Q: The target is a limonene-1,2-epoxide hydrolase domain-containing protein from Actinomycetota.

Target sequence: MTPLDTVNAFIAAIERNDLDAALTLVSPDCEYDNVPMMKVHGPEAMRGILGPMFARCHEISWPVHRQAAAGNVVFNERTDKFRMDHGWVELPVNGVWEVVDGKITLWRDYFDLQSYLKQFPADNPR

Starting nanobody, numbered sequentially: QVQLQESGGGLVQAGGSLRLSCAASGNPYGLFFMGWYRQAPGKEREFVAAILQGGRTDYADSVKGRFTISRDNAKNTVYLQMNSLKPEDTAVYYCASGWLVYWGQGTQVTVSS

Folding the sequences together gives this model.
């Protein structure tokens, strides 16, 4: 499985809303870096960040528009789309990934934080 | 799970100040981002201010220079200092965290002319 195949399998698992499957592709010390927001390490922290959000999603679609690999490093340009109670939230993202021995060791996302923050004009969450 | 509780709202005259608090408890991974939103009667909820655990802040253009967000990580509490208040700041103010999946119940701020 190439580094590119590993990253795309991770995204496919996310799109199925299967965080358990996605995290099997993640190394124990994986750096998860949301550059404008926070950095954490390891699948337990990643679950704590992502799990509550994905539990609120009715549908997840992360189309990859462009991608490339150079050795263990993967780059993708994608739009992370989440269908929530108030509608679709869409976030253009550039990702930098590293994969070693079939496990993701780095997932670093560059995005505009305020673009995300402005998409929550809906009713109070239950 | 994260619980958020706002306090400090009230009635104030234009030009005045208020300080809102948001006490948070629960999942620490849900507290890396905390922020304030507001909803005025008949309007959509809008972003006001955000603060990251590392201290970086972000503000809506309409409140820059008048509002200051801060946090006390030891108390898991976020504050919104609102100065030079205007009638258009009248709204219910909501605390939010964790990729905006956690929200408080809101606190009313009313700015009279």
């Amino acid at each position: 499985m190439t580094p590119l195949d590993t990253v795309n399998a991770f995204i496919a698992a996310i799109e199925r809303n299967d965080l358990d499957a996605a995290l099997t592709l993640v190394s124990p010390d994986c750096e998860y870096d949301n550059v404008p927001m926070m950095k954490v390490h390891g699948p337990e922290a990643m679950r704590g960040i992502l799990g509550p959000m994905f539990a609120r999603c009715h549908e997840i679609s992360w189309p990859v528009h462009r991608q490339a690999a150079a050795g263990n490093v993967v780059f993708n340009e994608r739009t992370d789309k989440f269908r929530m109670d108030h509608g679709w939230v869409e976030l253009p993202v550039n990702g930098v990934w590293e994969v070693v021995d079939g496990k993701i060791t780095l997932w670093r996302d560059y995005f505009d934080l305020q673009s995300y923050l402005k998409q929550f004009p809906a009713d109070n969450p239950r | 799970q994260v619980q958020l509780q706002e306090s400090g709202g009230g009635l104030v005259q234009a030009g005045g100040s208020l300080r809102l608090s948001c006490a948070a408890s629960g999942n620490p991974y849900g507290l890396f981002f905390m922020g304030w939103y507001r909803q005025a009667p008949g309007k959509e909820r809008e972003f006001v201010a955000a603060i990251l655990q590392g201290g970086r802040t972000d503000y809506a253009d309409s409140v820059k220079g008048r509002f200051t967000i801060s946090r006390d990580n030891a108390k898991n509490t976020v504050y919104l200092q609102m100065n030079s208040l205007k009638p258009e700041d009248t709204a219910v103010y909501y605390c939010a965290s964790g990729w905006l999946v956690y929200w408080g119940q809101g606190t009313q701020v009313t700015v009279s002319s």

All structures and outcomes here are computed predictions, unverified by measurement.

Should I expect W99G to leave binding intact, or change it?

A: Change it, much for the worse, the model predicts. In the binder's CDR3, W99 lies against target N34, M37, I49, M53, F111 and Y116. Glycine keeps only the backbone hydrogen bond to Y116, and the pose shifts. The large ring probably anchors the loop in this mostly hydrophobic patch.

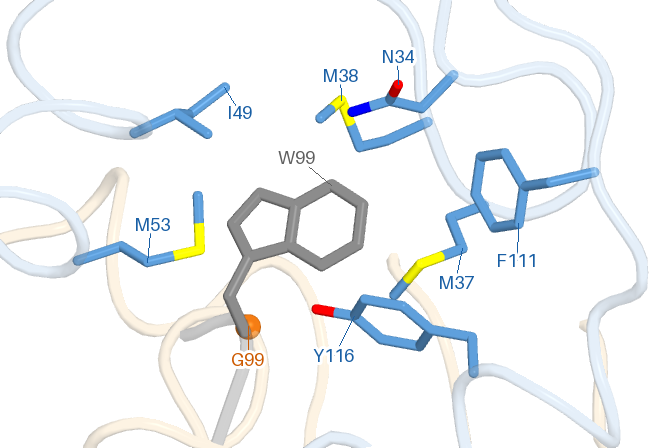
W99G near target M37, I49, M53 and Y116, with the old side chain gray, the new orange and target residues blue. Only one of the repeated predictions is pictured each time, with dashes for its possible hydrogen bonds; some don't hold up in repeat predictions, and the text doesn't count them.

Q: Would you expect R56Y to destabilise the complex?

A: Yes, it is likely destabilised. The binder's R56, in CDR2, hydrogen-bonds to the backbone of target P36, while tyrosine finds no steady partner. Arginine's long, flexible reach may be what permits that bond.

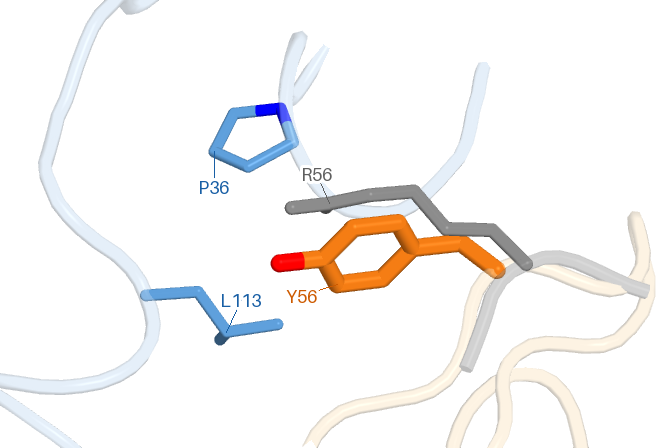
R56Y with target P36 and L113.

Q: Does D58T reduce how well the binder holds on?

A: No, the predicted hold becomes firmer. Aspartate at this CDR2 position only grazes target Q114, whereas threonine hydrogen-bonds to it. A neutral hydroxyl seems to suit that amide better here. The template, the best design so far, now carries D58T.

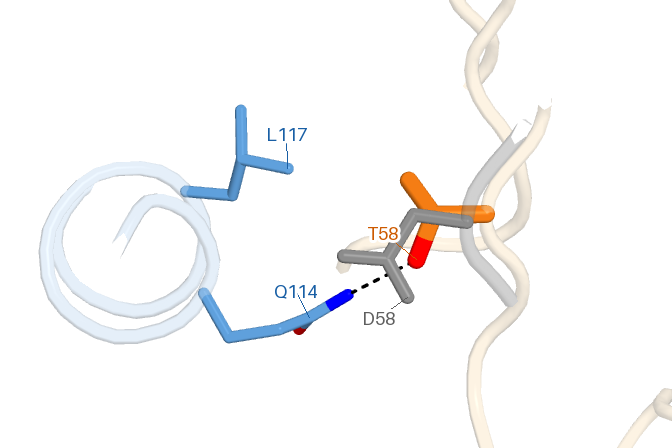
D58T with target Q114 and L117.

Q: True or false: Y102L would cost the binder some binding.

A: True, much of it is predicted to go. In CDR3, Y102 rests against target P52, but leucine meets N124 and P125 in a shifted pose. Binder Y37 also loses its hydrogen bond to the target's L117 backbone. A flat ring against proline may help set the binder's orientation.

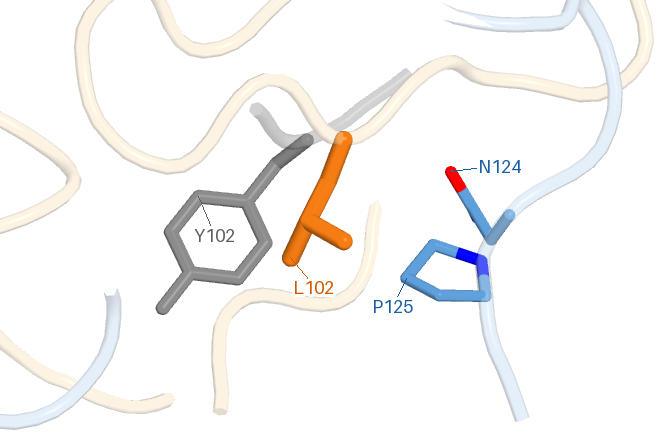
Y102L with target N124 and P125, the old binder overlaid on the new pose.

Q: Does the L52W mutant bind less well than the template?

A: Yes, far less well in the prediction. L52, in CDR2, touches target M37. Tryptophan keeps that contact, reaches L113 and hydrogen-bonds to the M37 backbone. These gains don't explain the loss, though the ring may be too bulky.

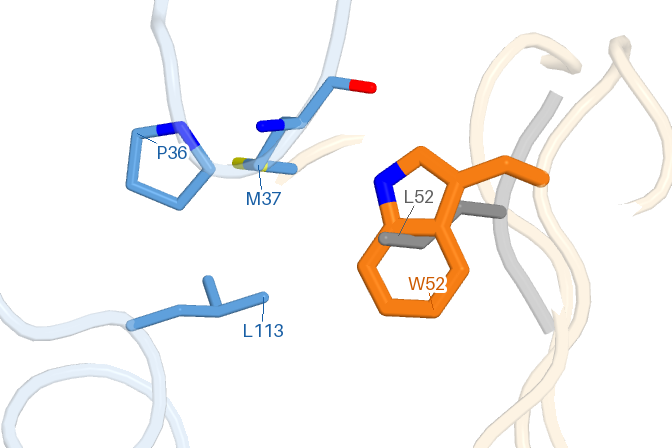
L52W with target P36, M37 and L113.

Q: How does F33M affect recognition of the target?

A: Predicted recognition improves. F33, in CDR1, contacts target M37 and L117, and methionine adds L113. A flexible hydrophobic chain probably fits among them better than a rigid ring. F33M joins the template.

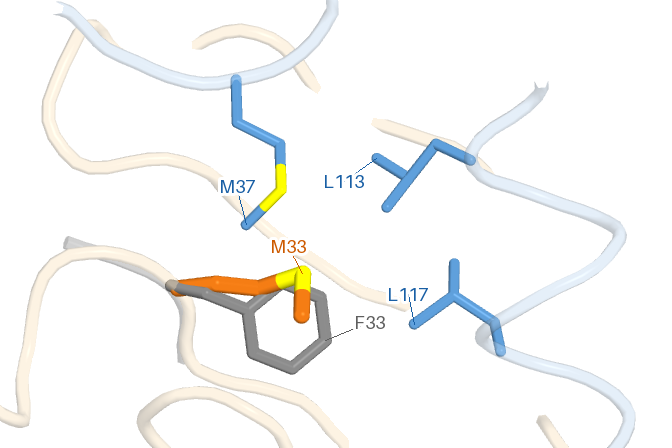
F33M with target M37, L113 and L117.

Q: With M33 in place, should I expect L52W to change binding?

A: Yes, it is again predicted to be much worse. Tryptophan extends from target M37 to L113, while binder M33 loses L113. The two may compete for space, although that cannot explain the earlier loss with F33.

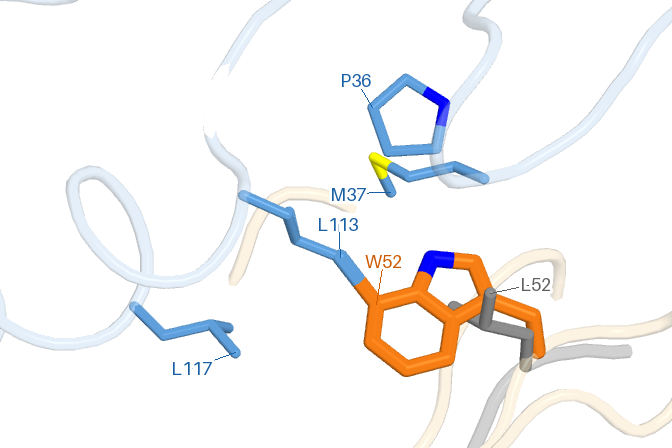
L52W with target P36, M37, L113 and L117.

Q: Would you expect F32Y/L52F/Y59K to destabilise the complex?

A: Yes, it is likely much less stable. In CDR1, Y32 trades target M37 for V40. In CDR2, F52 adds target L113, and K59 gives up tyrosine's faint contact with Q114. Binder W99 also loses target I49. No single mutation can be blamed.

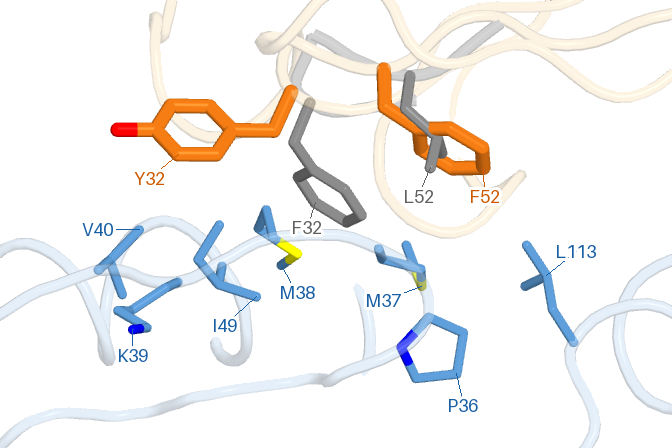
F32Y and L52F with target M37, M38, V40, I49 and L113.

Q: Does M33V loosen the binder's hold?

A: Yes, the modelled hold is greatly reduced. Valine keeps target M37 but loses L113 and L117, and binder Y37 and W103 leave target F120. Valine is hydrophobic, but apparently too short to span this site.

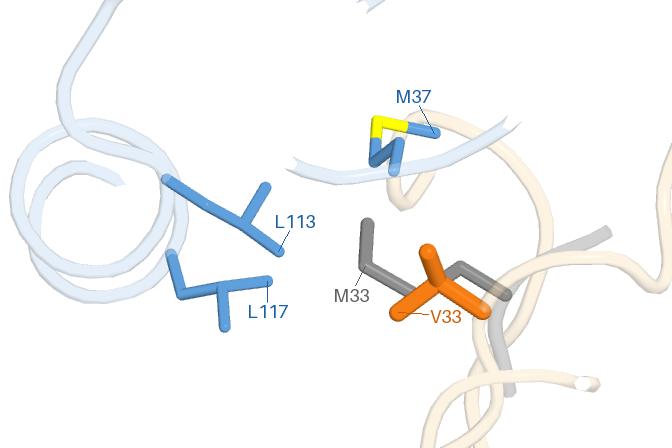
M33V with target M37, L113 and L117.

Q: True or false: A50F would cost some binding.

A: True, binding is predicted to fall. A50, in CDR2, just brushes target L117. Phenylalanine contacts M37 and M38 instead, the pose shifts, and binder Y29 leaves target A45 and I49. There seems to be little room for a ring in the original pose.

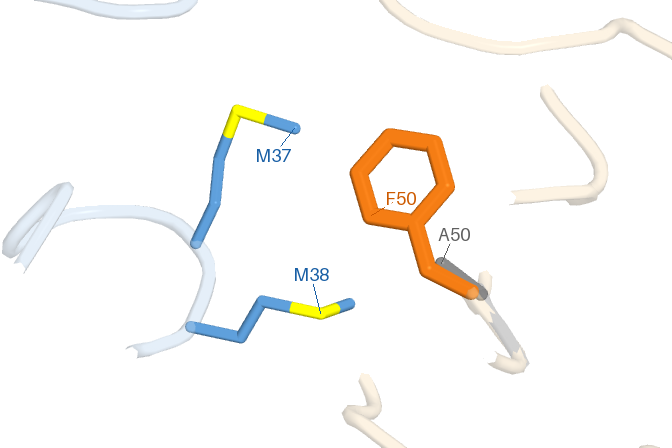
A50F with target M37 and M38, the old binder overlaid on the new pose.

Q: Does the F32I mutant bind less well than the template?

A: Yes, less well, by prediction. Isoleucine retains target M38 and I49 but loses M37. Phenylalanine's broader face probably covers this hydrophobic surface better.

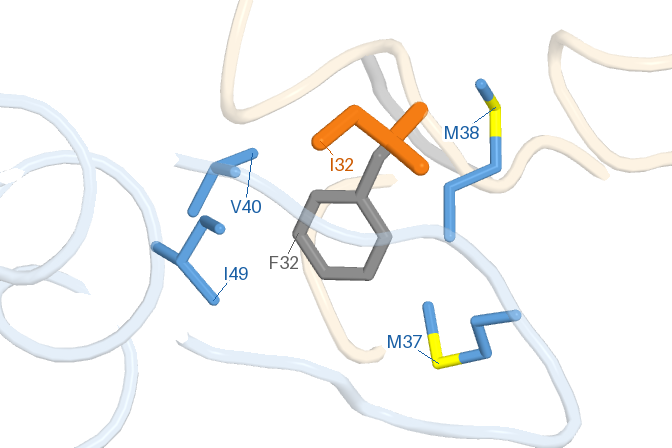
F32I with target M37, M38, V40 and I49.

Q: What does G30S/L100P/Y102F do to recognition?

A: Recognition is predicted to improve. In CDR1, S30 lightly touches target G48 and P52, where glycine had no steady contact. In CDR3, P100 keeps target F120 but gives up Y116 and L117, while F102 stays against P52.

Binder W99 loses target N34 but gains M38, L50 and a hydrogen bond to the I49 backbone. Proline may shape the loop to reseat the tryptophan, but no mutant isolates its effect. All three mutations enter the template.

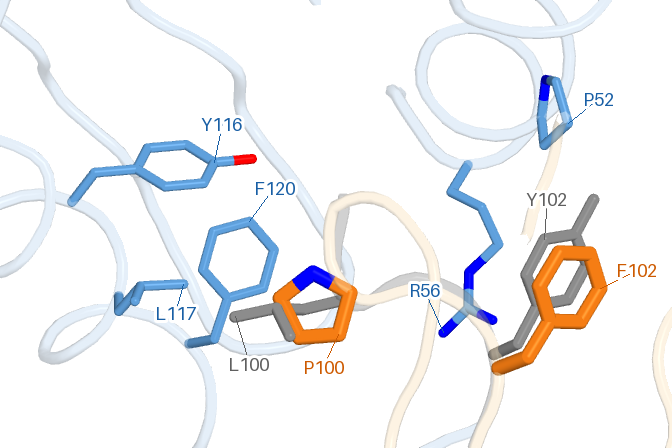
L100P and Y102F with target P52, R56, Y116, L117 and F120.

Q: Should I expect V101I to leave binding intact, or change it?

A: Leave it intact, according to the model. Like valine, isoleucine at this CDR3 position lies against target P52, M53 and R56. The backbone hydrogen bond to target R56 disappears, as does binder F102's contact with P52, but the similar hydrophobic fit seems sufficient. The template keeps V101.

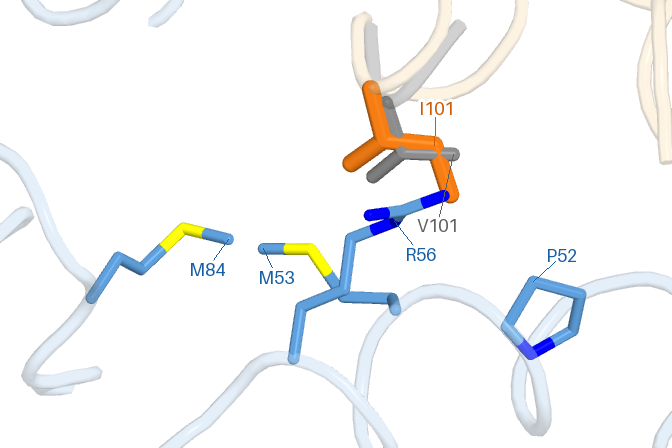
V101I with target P52, M53, R56 and M84.

Q: Would you expect F32W/W99E/V101L to destabilise the complex?

A: Yes, it is likely to be severely destabilised. W32 trades target I49 for M37, and L101 preserves valine's contacts. E99 hydrogen-bonds to target Y116 but abandons M37, M38, I49 and L50, and the pose shifts. Given W99G, I suspect the missing tryptophan, though the mutations come together.

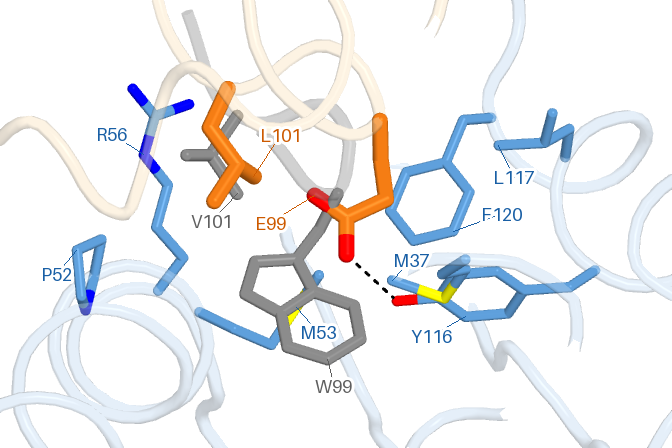
W99E and V101L with target M37, P52, M53, R56, Y116 and F120.

Q: Does Y29F/R56N/T58S reduce the binder's hold?

A: Yes, sharply, in the prediction. The pose shifts, and CDR1's residue 29 moves from target A45 and G48 to R47, G51 and P52. N56 loses the hydrogen bond to target P36, and S58 bonds to the M37 backbone instead of Q114. These small polar groups may jointly orient the binder, but their effects can't be separated.

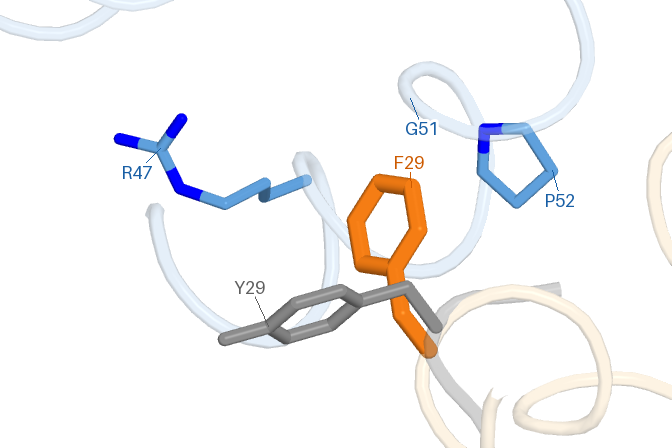
Y29F with target R47, G51 and P52, the old binder overlaid on the new pose.

Q: True or false: S30R/T58S/P100D would cost some binding.

A: True, the predicted loss is large. R30 contacts target P52 but brings its positive charge near target R56, and S58 loses the hydrogen bond to Q114. D100 leaves target F120 and forms a salt bridge with target R56, while binder W99 loses M38 and its bond to the I49 backbone. The salt bridge apparently cannot offset the combined disruption.

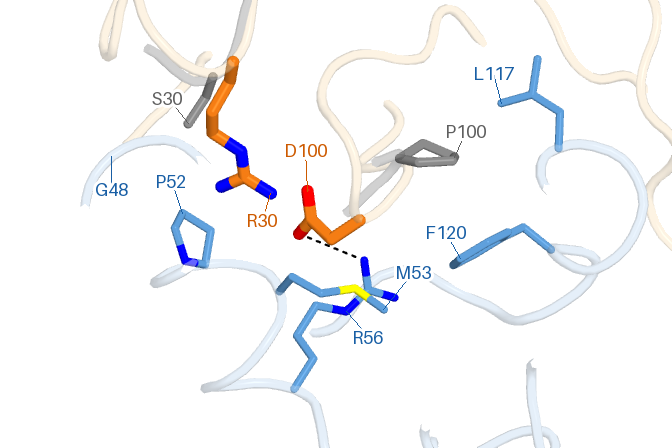
P100D and S30R with target P52, R56 and F120.

Q: Does the V101R mutant bind less well than the template?

A: Yes, it is expected to bind far less well. Arginine keeps the backbone hydrogen bond to target R56 but leaves P52 and M53 for F120. A long, charged chain probably suits neither the hydrophobic spot that valine and isoleucine fill nor the neighbouring target arginine.

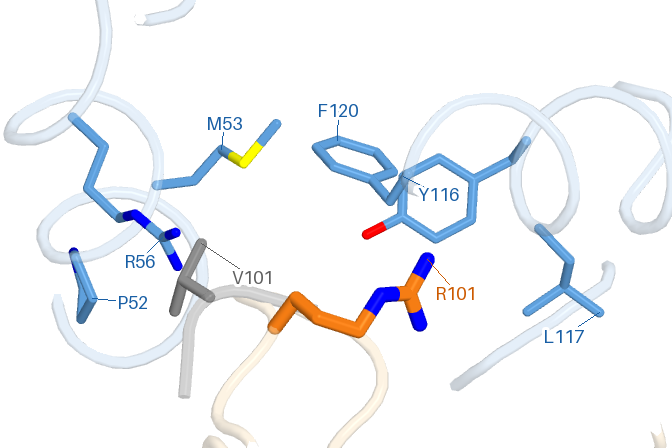
V101R with target P52, M53, R56 and F120.

Q: How does F32K/L52F/Y59F affect recognition?

A: Predicted recognition suffers. K32 keeps target M38 but trades I49 for V40. F52 matches leucine's contacts with M37 and L113, and F59 preserves the backbone hydrogen bond to Q114. Binder M33 loses target L117, and W99 loses L50. A charge on this hydrophobic surface or crowding at position 52 could be responsible.

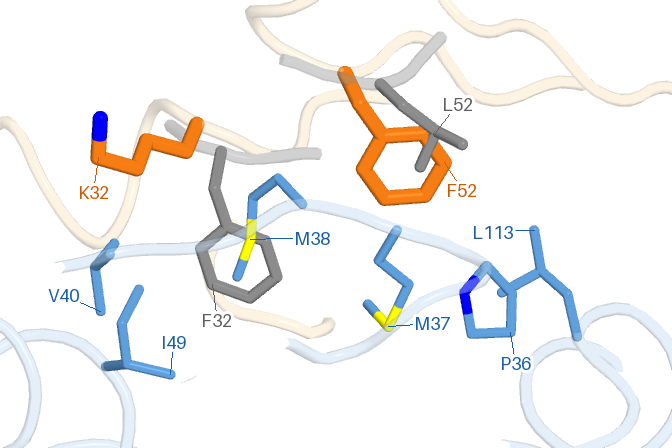
F32K and L52F with target M37, M38, V40, I49 and L113.

Q: Which design is best overall?

A: The template carrying G30S/F33M/D58T/L100P/Y102F. It is predicted to bind far better than the starting nanobody, with a confidently modelled interface.

Final sequence: QVQLQESGGGLVQAGGSLRLSCAASGNPYSLFMMGWYRQAPGKEREFVAAILQGGRTTYADSVKGRFTISRDNAKNTVYLQMNSLKPEDTAVYYCASGWPVFWGQGTQVTVSS

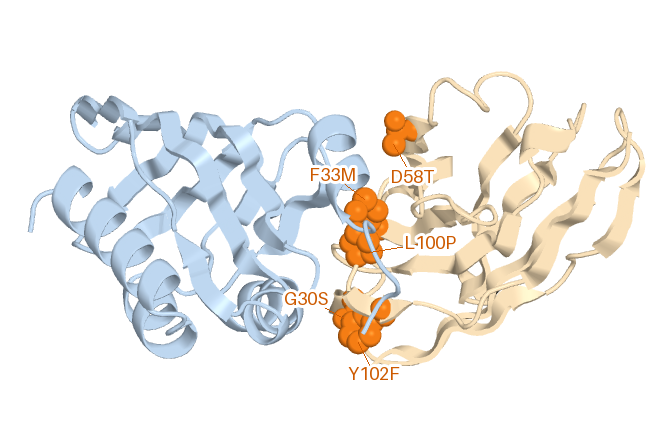
The final complex, target pale blue and binder pale orange, with side chains that differ from the start as orange spheres.

Q: What does this target want from a binder?

A: The predictions favor well-fitted hydrophobic side chains. In CDR3, that means tryptophan at 99 against target M37, M38, I49, L50 and M53, valine or isoleucine at 101, and an aromatic ring at 102 against target P52. Proline at 100 is supported only together with S30 and F102.

Elsewhere, they favor phenylalanine at 32, flexible methionine at 33, alanine at 50 and leucine at 52, all around the target's M37, M38 and L117. Binder R56 and T58 supply hydrogen bonds to the target's P36 backbone and Q114, while framework Y37 and F47 sit against target L117.

They argue against shrinking 33 or 99, putting bulky rings at 50 or 52, and placing charges on the hydrophobic patches. An added contact or salt bridge is no assurance of better predicted binding, particularly when it displaces contacts already there.